# Design review of a minibinder against the acyl-CoA thioester hydrolase YbgC

The starting design was a 63-residue minibinder that sat with its second strand paired along a strand of the target, the acyl-CoA thioester hydrolase YbgC from Burkholderiales. All structures and binding effects described here were computed, not measured.

Target sequence: MQAAAAGVFTFPMRVYWEDTDAGGVVFYANYLKFFERARTEWLRSLGIAQQKLREQTGGIFVVTSAQLEYLHPARLDDQLFVTASLKSAGRASLTIEQQALLVHSNSQAQEPTPLCTGSIRIGWVDGTTMRPARIPNHILEQLS

Starting binder sequence: GIDVTLSINPNGRLVLSVEPVDKENDADDEHIFNFPREVAYALLRELVRTGAREVRRRVEFPR

Predicted structure:
Amino acid sequence: MQAAAAGVFTFPMRVYWEDTDAGGVVFYANYLKFFERARTEWLRSLGIAQQKLREQTGGIFVVTSAQLEYLHPARLDDQLFVTASLKSAGRASLTIEQQALLVHSNSQAQEPTPLCTGSIRIGWVDGTTMRPARIPNHILEQLS
Amino acid sequence: GIDVTLSINPNGRLVLSVEPVDKENDADDEHIFNFPREVAYALLRELVRTGAREVRRRVEFPR
Repeated sequence: MQAAAAGVFTFPMRVYWEDTDAGGVVFYANYLKFFERARTEWLRSLGIAQQKLREQTGGIFVVTSAQLEYLHPARLDDQLFVTASLKSAGRASLTIEQQALLVHSNSQAQEPTPLCTGSIRIGWVDGTTMRPARIPNHILEQLS
Repeated sequence: GIDVTLSINPNGRLVLSVEPVDKENDADDEHIFNFPREVAYALLRELVRTGAREVRRRVEFPR
């Protein structure tokens, strides 16, 4: 799961036909799905799986806002790295910075091209009341 | 539902912003990353056709 970039969680993927519009370019809204997949795997790599979390604590993380900036198109069959890193952590929410990067298979030294950047806020919700709540301390400790 | 904003920032780049209408209703937050493709197309078409710097739409989902 981890790519070559040191210290930053990276989820590799390839653009499939289903990800594109009629012009063969990734449809802009689909980056939300790419980022969601990467966040799920990022949390899992830290020992945080949503189903187990709900069973053990009675709560879950939910997305409370997402802001994406589009820099460059991606096309069918492109290979991407989708990153996730913790920017800040509060008592009840986390801010996660994410990028989708184009990997250049035909250039040996070319840096990945940024395609889309995202700032995602996730909040903790108590599964019984369905209201925002403080993140359990042991979960915050796992986000080191 | 969700509130969706599509805009052009001062650098000329496309920006998408999504948030739930009612943060206390968890059923709506799952749609932030999976709203209908046709809505996303309609927002983009409106932004381009009008030349506006921002378009916004409230999206409701069947339960």

Binder Leu14, Leu16 and Val18 made backbone hydrogen bonds with target Tyr70, Leu68 and Ala66, respectively. The binder's following loop crossed target Val62 and Val63 and reached the target helix carrying Leu32 and Glu36. Its first helix then set Ala40, Tyr41 and Leu44 against an aromatic patch formed by target Phe27 and Tyr28. Each variant was made by mutating the best design so far.

1. With Arg13Val in place, the target was predicted to be engaged less well than by the starting design. On the second strand, Arg13 had lain against target Glu69 and Leu71 and formed a salt bridge with the glutamate. Valine touched both but could not pair charges, and the hydrogen bond from binder Asn9 to target Glu69 was among the other contacts lost. These polar losses probably accounted for the decline, and arginine stayed.

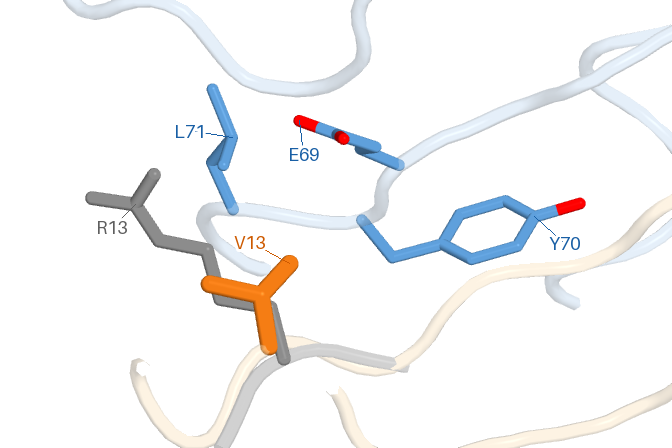
Arg13Val is shown with the old side chain in gray, the new one in orange, and target Glu69, Tyr70 and Leu71 in blue. Dashes in these pictures mark polar contacts in a single prediction; the text follows the consensus of the predictions, so the two can differ.

2. Glu19Leu, compared with the starting design, was computed to be far worse. Glu19, on the same strand, had rested against target Ser65, whereas the leucine variant could not be placed reliably on the target. A hydrophobic side chain may have suited this polar spot poorly, but the old contact did not explain so large a drop. Glutamate was kept.

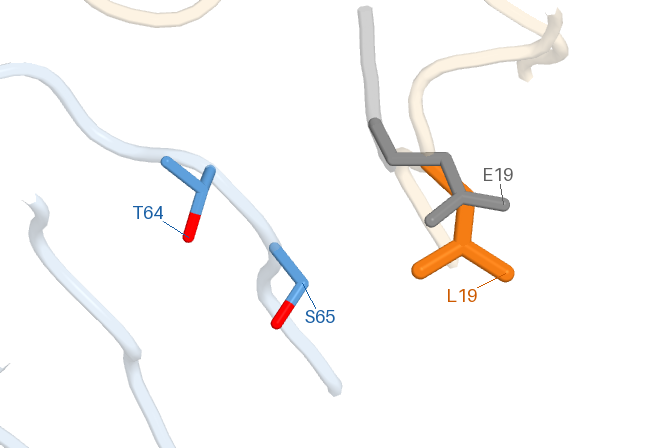
Glu19Leu is shown beside target Thr64 and Ser65.

3. Val15Ser was expected to lower affinity for the target. Valine had lain across target Gln67 and Glu69, while serine only grazed target Leu68. Serine offers less surface and favors a strand less strongly, which may have loosened the pairing. New hydrogen bonds from binder Asn11 and Ser17 did not compensate, and the mutation was dropped.

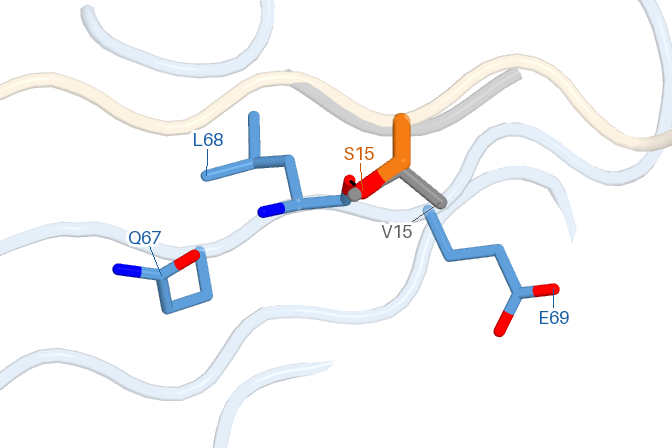
Val15Ser is shown with target Gln67, Leu68 and Glu69.

4. Following Arg13Phe, the binder was predicted to bind far more weakly. No dependable bound arrangement emerged, so the ring's contacts were unknown. Like valine, phenylalanine could not replace the salt bridge to target Glu69, suggesting again that the charge mattered. Arginine remained.

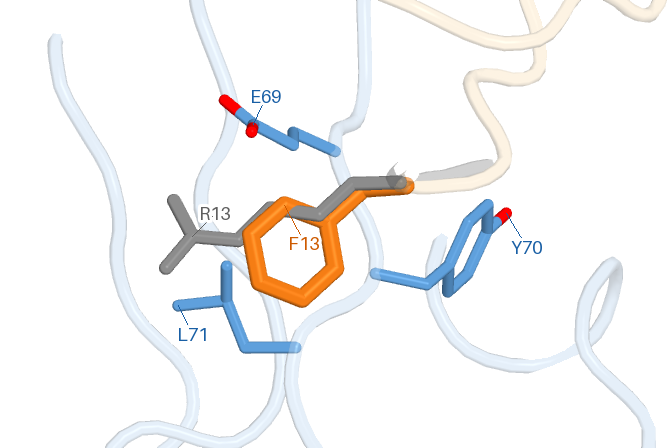
Arg13Phe is overlaid on the earlier design's pose, near target Glu69, Tyr70 and Leu71.

5. Phe33Asp appeared to leave the modelled affinity higher. In the binder's loop, phenylalanine had leaned on target Leu32 and Glu36. Aspartate touched target Leu32 and Val63 and formed a salt bridge with target Arg39. Either the new charge pair or the removal of a bulky ring from a partly charged surface could have helped. This variant became the best design so far.

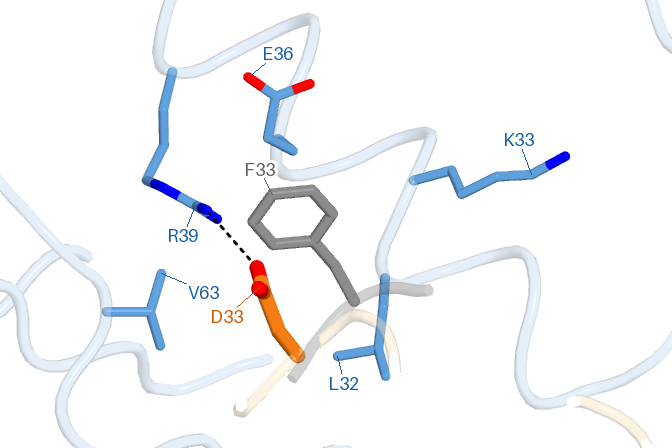
Phe33Asp is shown among target Leu32, Lys33, Glu36, Arg39 and Val63.

6. Leu16Tyr greatly weakened predicted binding. From the middle of the paired strand, leucine had nestled among target Tyr28, Leu32 and Tyr70. The tyrosine variant gave no trustworthy placement, plausibly because a larger ring with a polar hydroxyl fitted this hydrophobic pocket poorly. Leucine was retained.

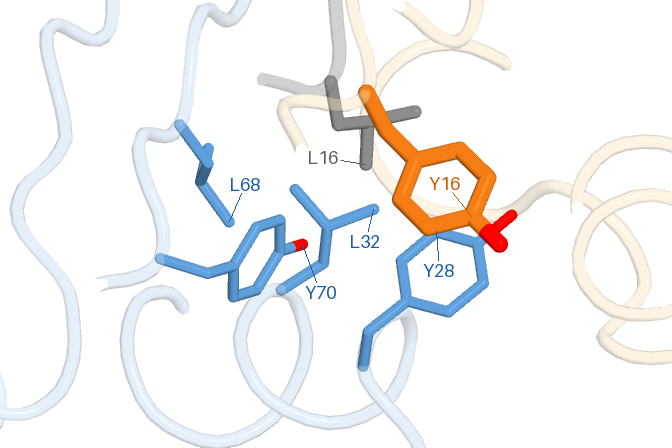
Leu16Tyr is overlaid on the earlier design's pose, with target Tyr28, Leu32, Leu68 and Tyr70.

7. With Asp33Tyr in place, modelled engagement of the target was worse than for the best design so far. Tyrosine gave up the salt bridge to target Arg39 and settled against target Leu32 and Glu36, as phenylalanine had. Both aromatic residues thus trailed aspartate, which stayed.

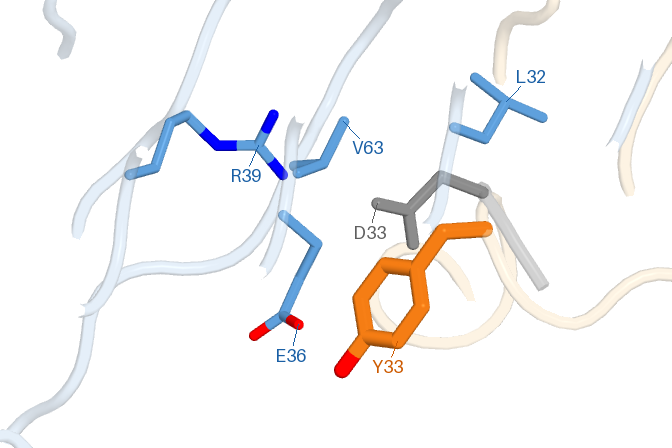
Asp33Tyr is shown with target Leu32, Glu36, Arg39 and Val63.

8. Leu44Ile, set against the best design so far, was computed to be about equivalent. Both side chains reached from the binder's helix to target Tyr28, so this hydrophobic contact seemed tolerant of a change in branching. Leucine was left in place.

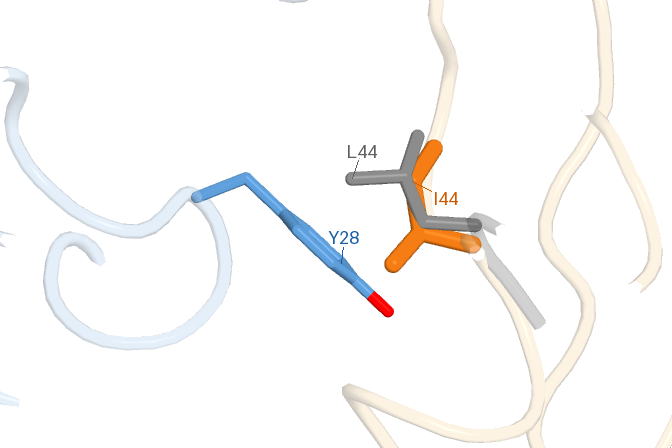
Leu44Ile is shown beside target Tyr28.

9. Val18Tyr was expected to lower affinity sharply. The backbone hydrogen bond to target Ala66 survived, and the ring added contacts with target Leu32 and Ala66, while binder Ile32 lost touch with target Thr64. The contacts did not explain the size of the loss, although a large ring may have strained the strand pairing. Valine was kept.

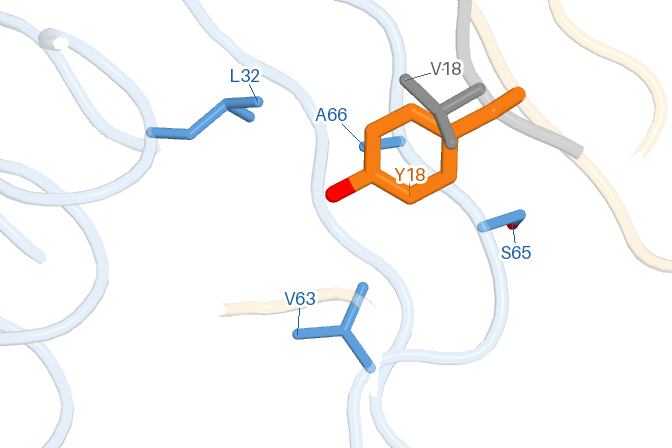
Val18Tyr is shown with target Leu32, Val63, Ser65 and Ala66.

10. Following Asp29Ala, the binder was predicted to bind more strongly. In the best design so far, this loop aspartate had only skimmed target Val62, Val63 and Met130. Alanine sat against target Val62, and binder Asp26 came into contact with target Val125 and Pro132. Removing a charge probably let the loop settle onto this hydrophobic surface. The mutation was carried forward with Phe33Asp.

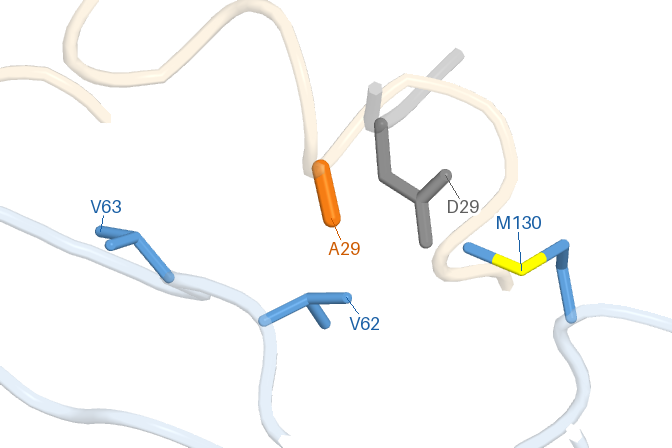
Asp29Ala is shown near target Val62, Val63 and Met130.

11. Asp26Leu seemed to leave predicted affinity higher. Leucine kept the aspartate's contacts with target Val125 and Pro132, reached target Val62, and gained a backbone hydrogen bond with target Met130, which binder Ala27 now also touched. A nonpolar side chain presumably covered this patch without the cost of stripping water from a carboxylate. This variant became the best design so far.

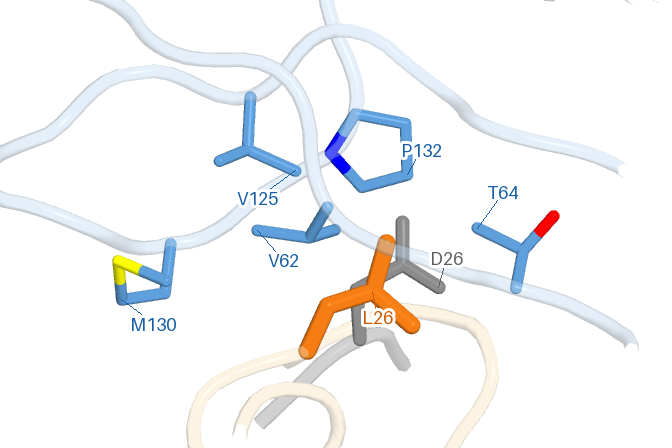
Asp26Leu is shown among target Val62, Thr64, Val125, Met130 and Pro132.

12. Tyr41Arg left computed binding essentially unchanged. Arginine preserved the helix's contact with target Phe27 and added a salt bridge to target Asp21. Surface charge pairs often gain little over their interactions with water, which may be why this one brought no advantage. Tyrosine stayed.

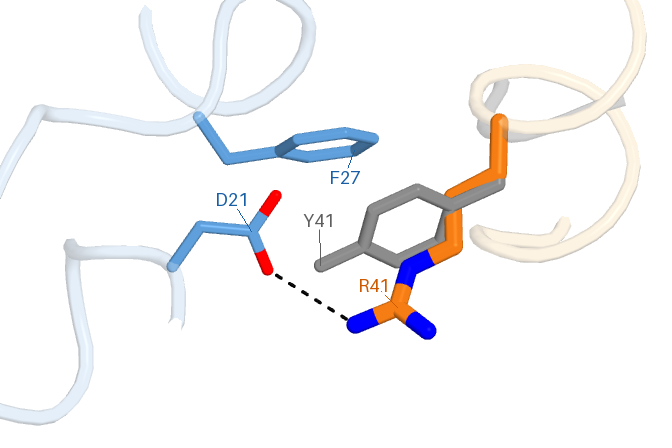
Tyr41Arg is shown with target Asp21 and Phe27.

13. With Arg37Trp in place, the target was predicted to be engaged about as well as before. Arginine and tryptophan both lay against target Phe27 from the binder's helix, and the large ring found no additional partner. The mutation was not adopted.

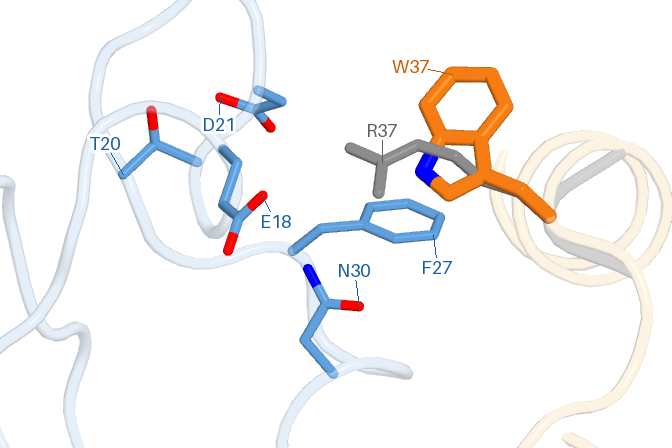
Arg37Trp is shown near target Glu18, Thr20, Asp21, Phe27 and Asn30.

14. Leu16Ile was computed to be roughly level with the best design so far. Isoleucine kept the backbone hydrogen bond to target Leu68 and the contact with target Tyr70, while trading contacts with target Tyr28 and Leu32 for one with Leu68. The pocket apparently accepted either aliphatic shape, and leucine remained.

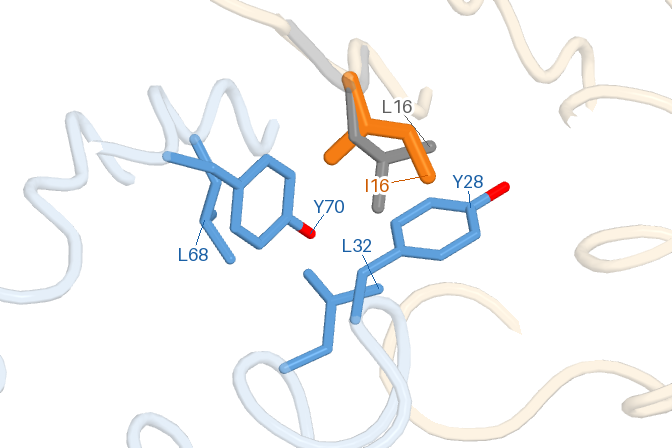
Leu16Ile is shown among target Tyr28, Leu32, Leu68 and Tyr70.

15. Arg37Leu was expected to leave affinity about intact. Leucine met target Phe27, as arginine and tryptophan had, suggesting that this position supplied nonpolar surface and that its charge mattered little. Arginine was retained.

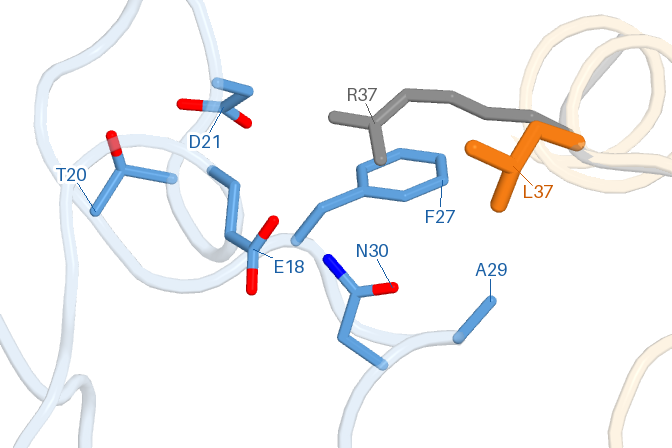
Arg37Leu is shown near target Thr20, Asp21, Phe27, Ala29 and Asn30.

16. Following Asp33Gly, modelled binding was about as strong as before. Glycine lost the salt bridge to target Arg39 and the contact with target Glu36, and only brushed target Leu32 and Lys33. The bridge therefore looked dispensable, at least with the altered loop, and the earlier gain from Phe33Asp may have come mainly from removing the ring. Aspartate stayed.

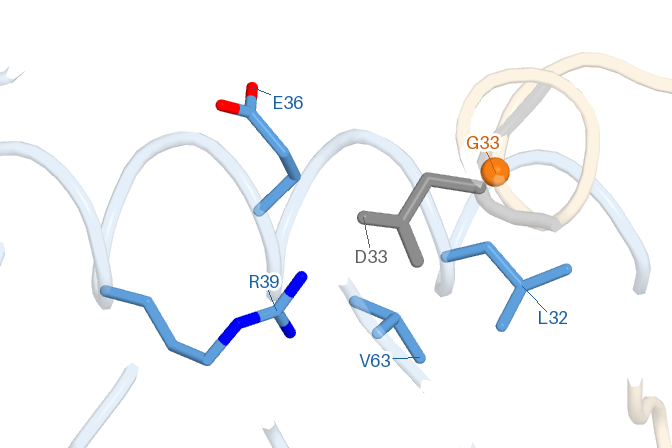
Asp33Gly is shown with target Leu32, Glu36, Arg39 and Val63.

17. Glu24Asp appeared to leave predicted affinity about where it was. Both acidic side chains made only glancing contact from the binder's loop with target Met130, Arg131 and Pro132, so shortening the residue probably had little to disturb. Glutamate was kept.

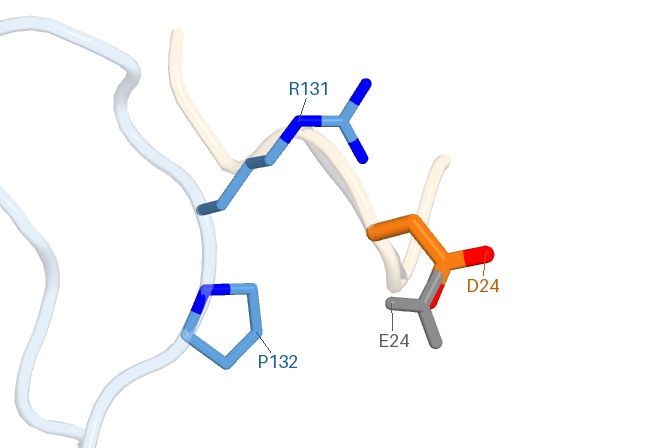
Glu24Asp is shown beside target Arg131 and Pro132.

18. Leu16Tyr, now made in the design carrying Ala29 and Leu26, weakened predicted binding. This time the variant could be placed, and tyrosine kept leucine's contacts with target Tyr28, Leu32 and Tyr70 and its backbone hydrogen bond to target Leu68. However, binder Ile32 and Asn34 no longer sat closely against target Thr64 and Lys33, respectively. The ring may have fitted only at the expense of the loop, and it was not adopted.

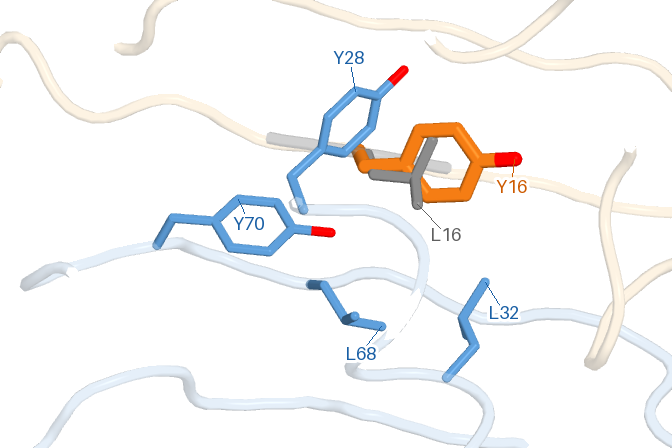
Leu16Tyr is shown among target Tyr28, Leu32, Leu68 and Tyr70.

The best design overall was variant 11, which combined Asp26Leu, Asp29Ala and Phe33Asp. It was predicted to bind far better than the starting design, and its interface was modelled with confidence.

Final binder sequence: GIDVTLSINPNGRLVLSVEPVDKENLADAEHIDNFPREVAYALLRELVRTGAREVRRRVEFPR

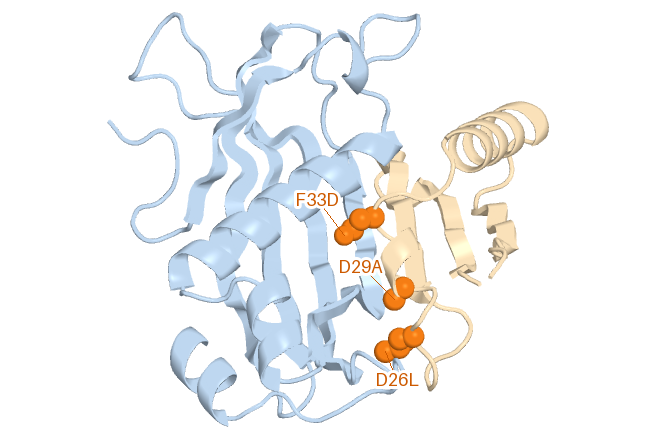
The final complex is shown with the target in pale blue, the binder in pale orange, and the side chains that differ from the start as orange spheres.

The predictions favored a binder strand paired with target Ala66, Leu68 and Tyr70. Along that strand they preferred arginine at binder position 13 facing target Glu69, valine at 15 and 18, leucine or isoleucine at 16, and glutamate over leucine at 19. In the binder's loop, they favored leucine at 26 and alanine at 29 over the hydrophobic patch formed by target Val62, Val125, Met130 and Pro132, together with a small residue at 33, where aspartate and glycine both served. The binder's helix covered target Phe27 and Tyr28 and tolerated the substitutions tried at 37, 41 and 44, all of which preserved that contact.

The predictions argued against aromatic rings at binder positions 13, 16, 18 and 33, serine at 15, and aspartate at 26 or 29. Extra contacts or an added salt bridge did not by themselves improve computed binding. The favored design kept the paired strand free of added bulk and presented a nonpolar stretch of loop to the target's hydrophobic patch.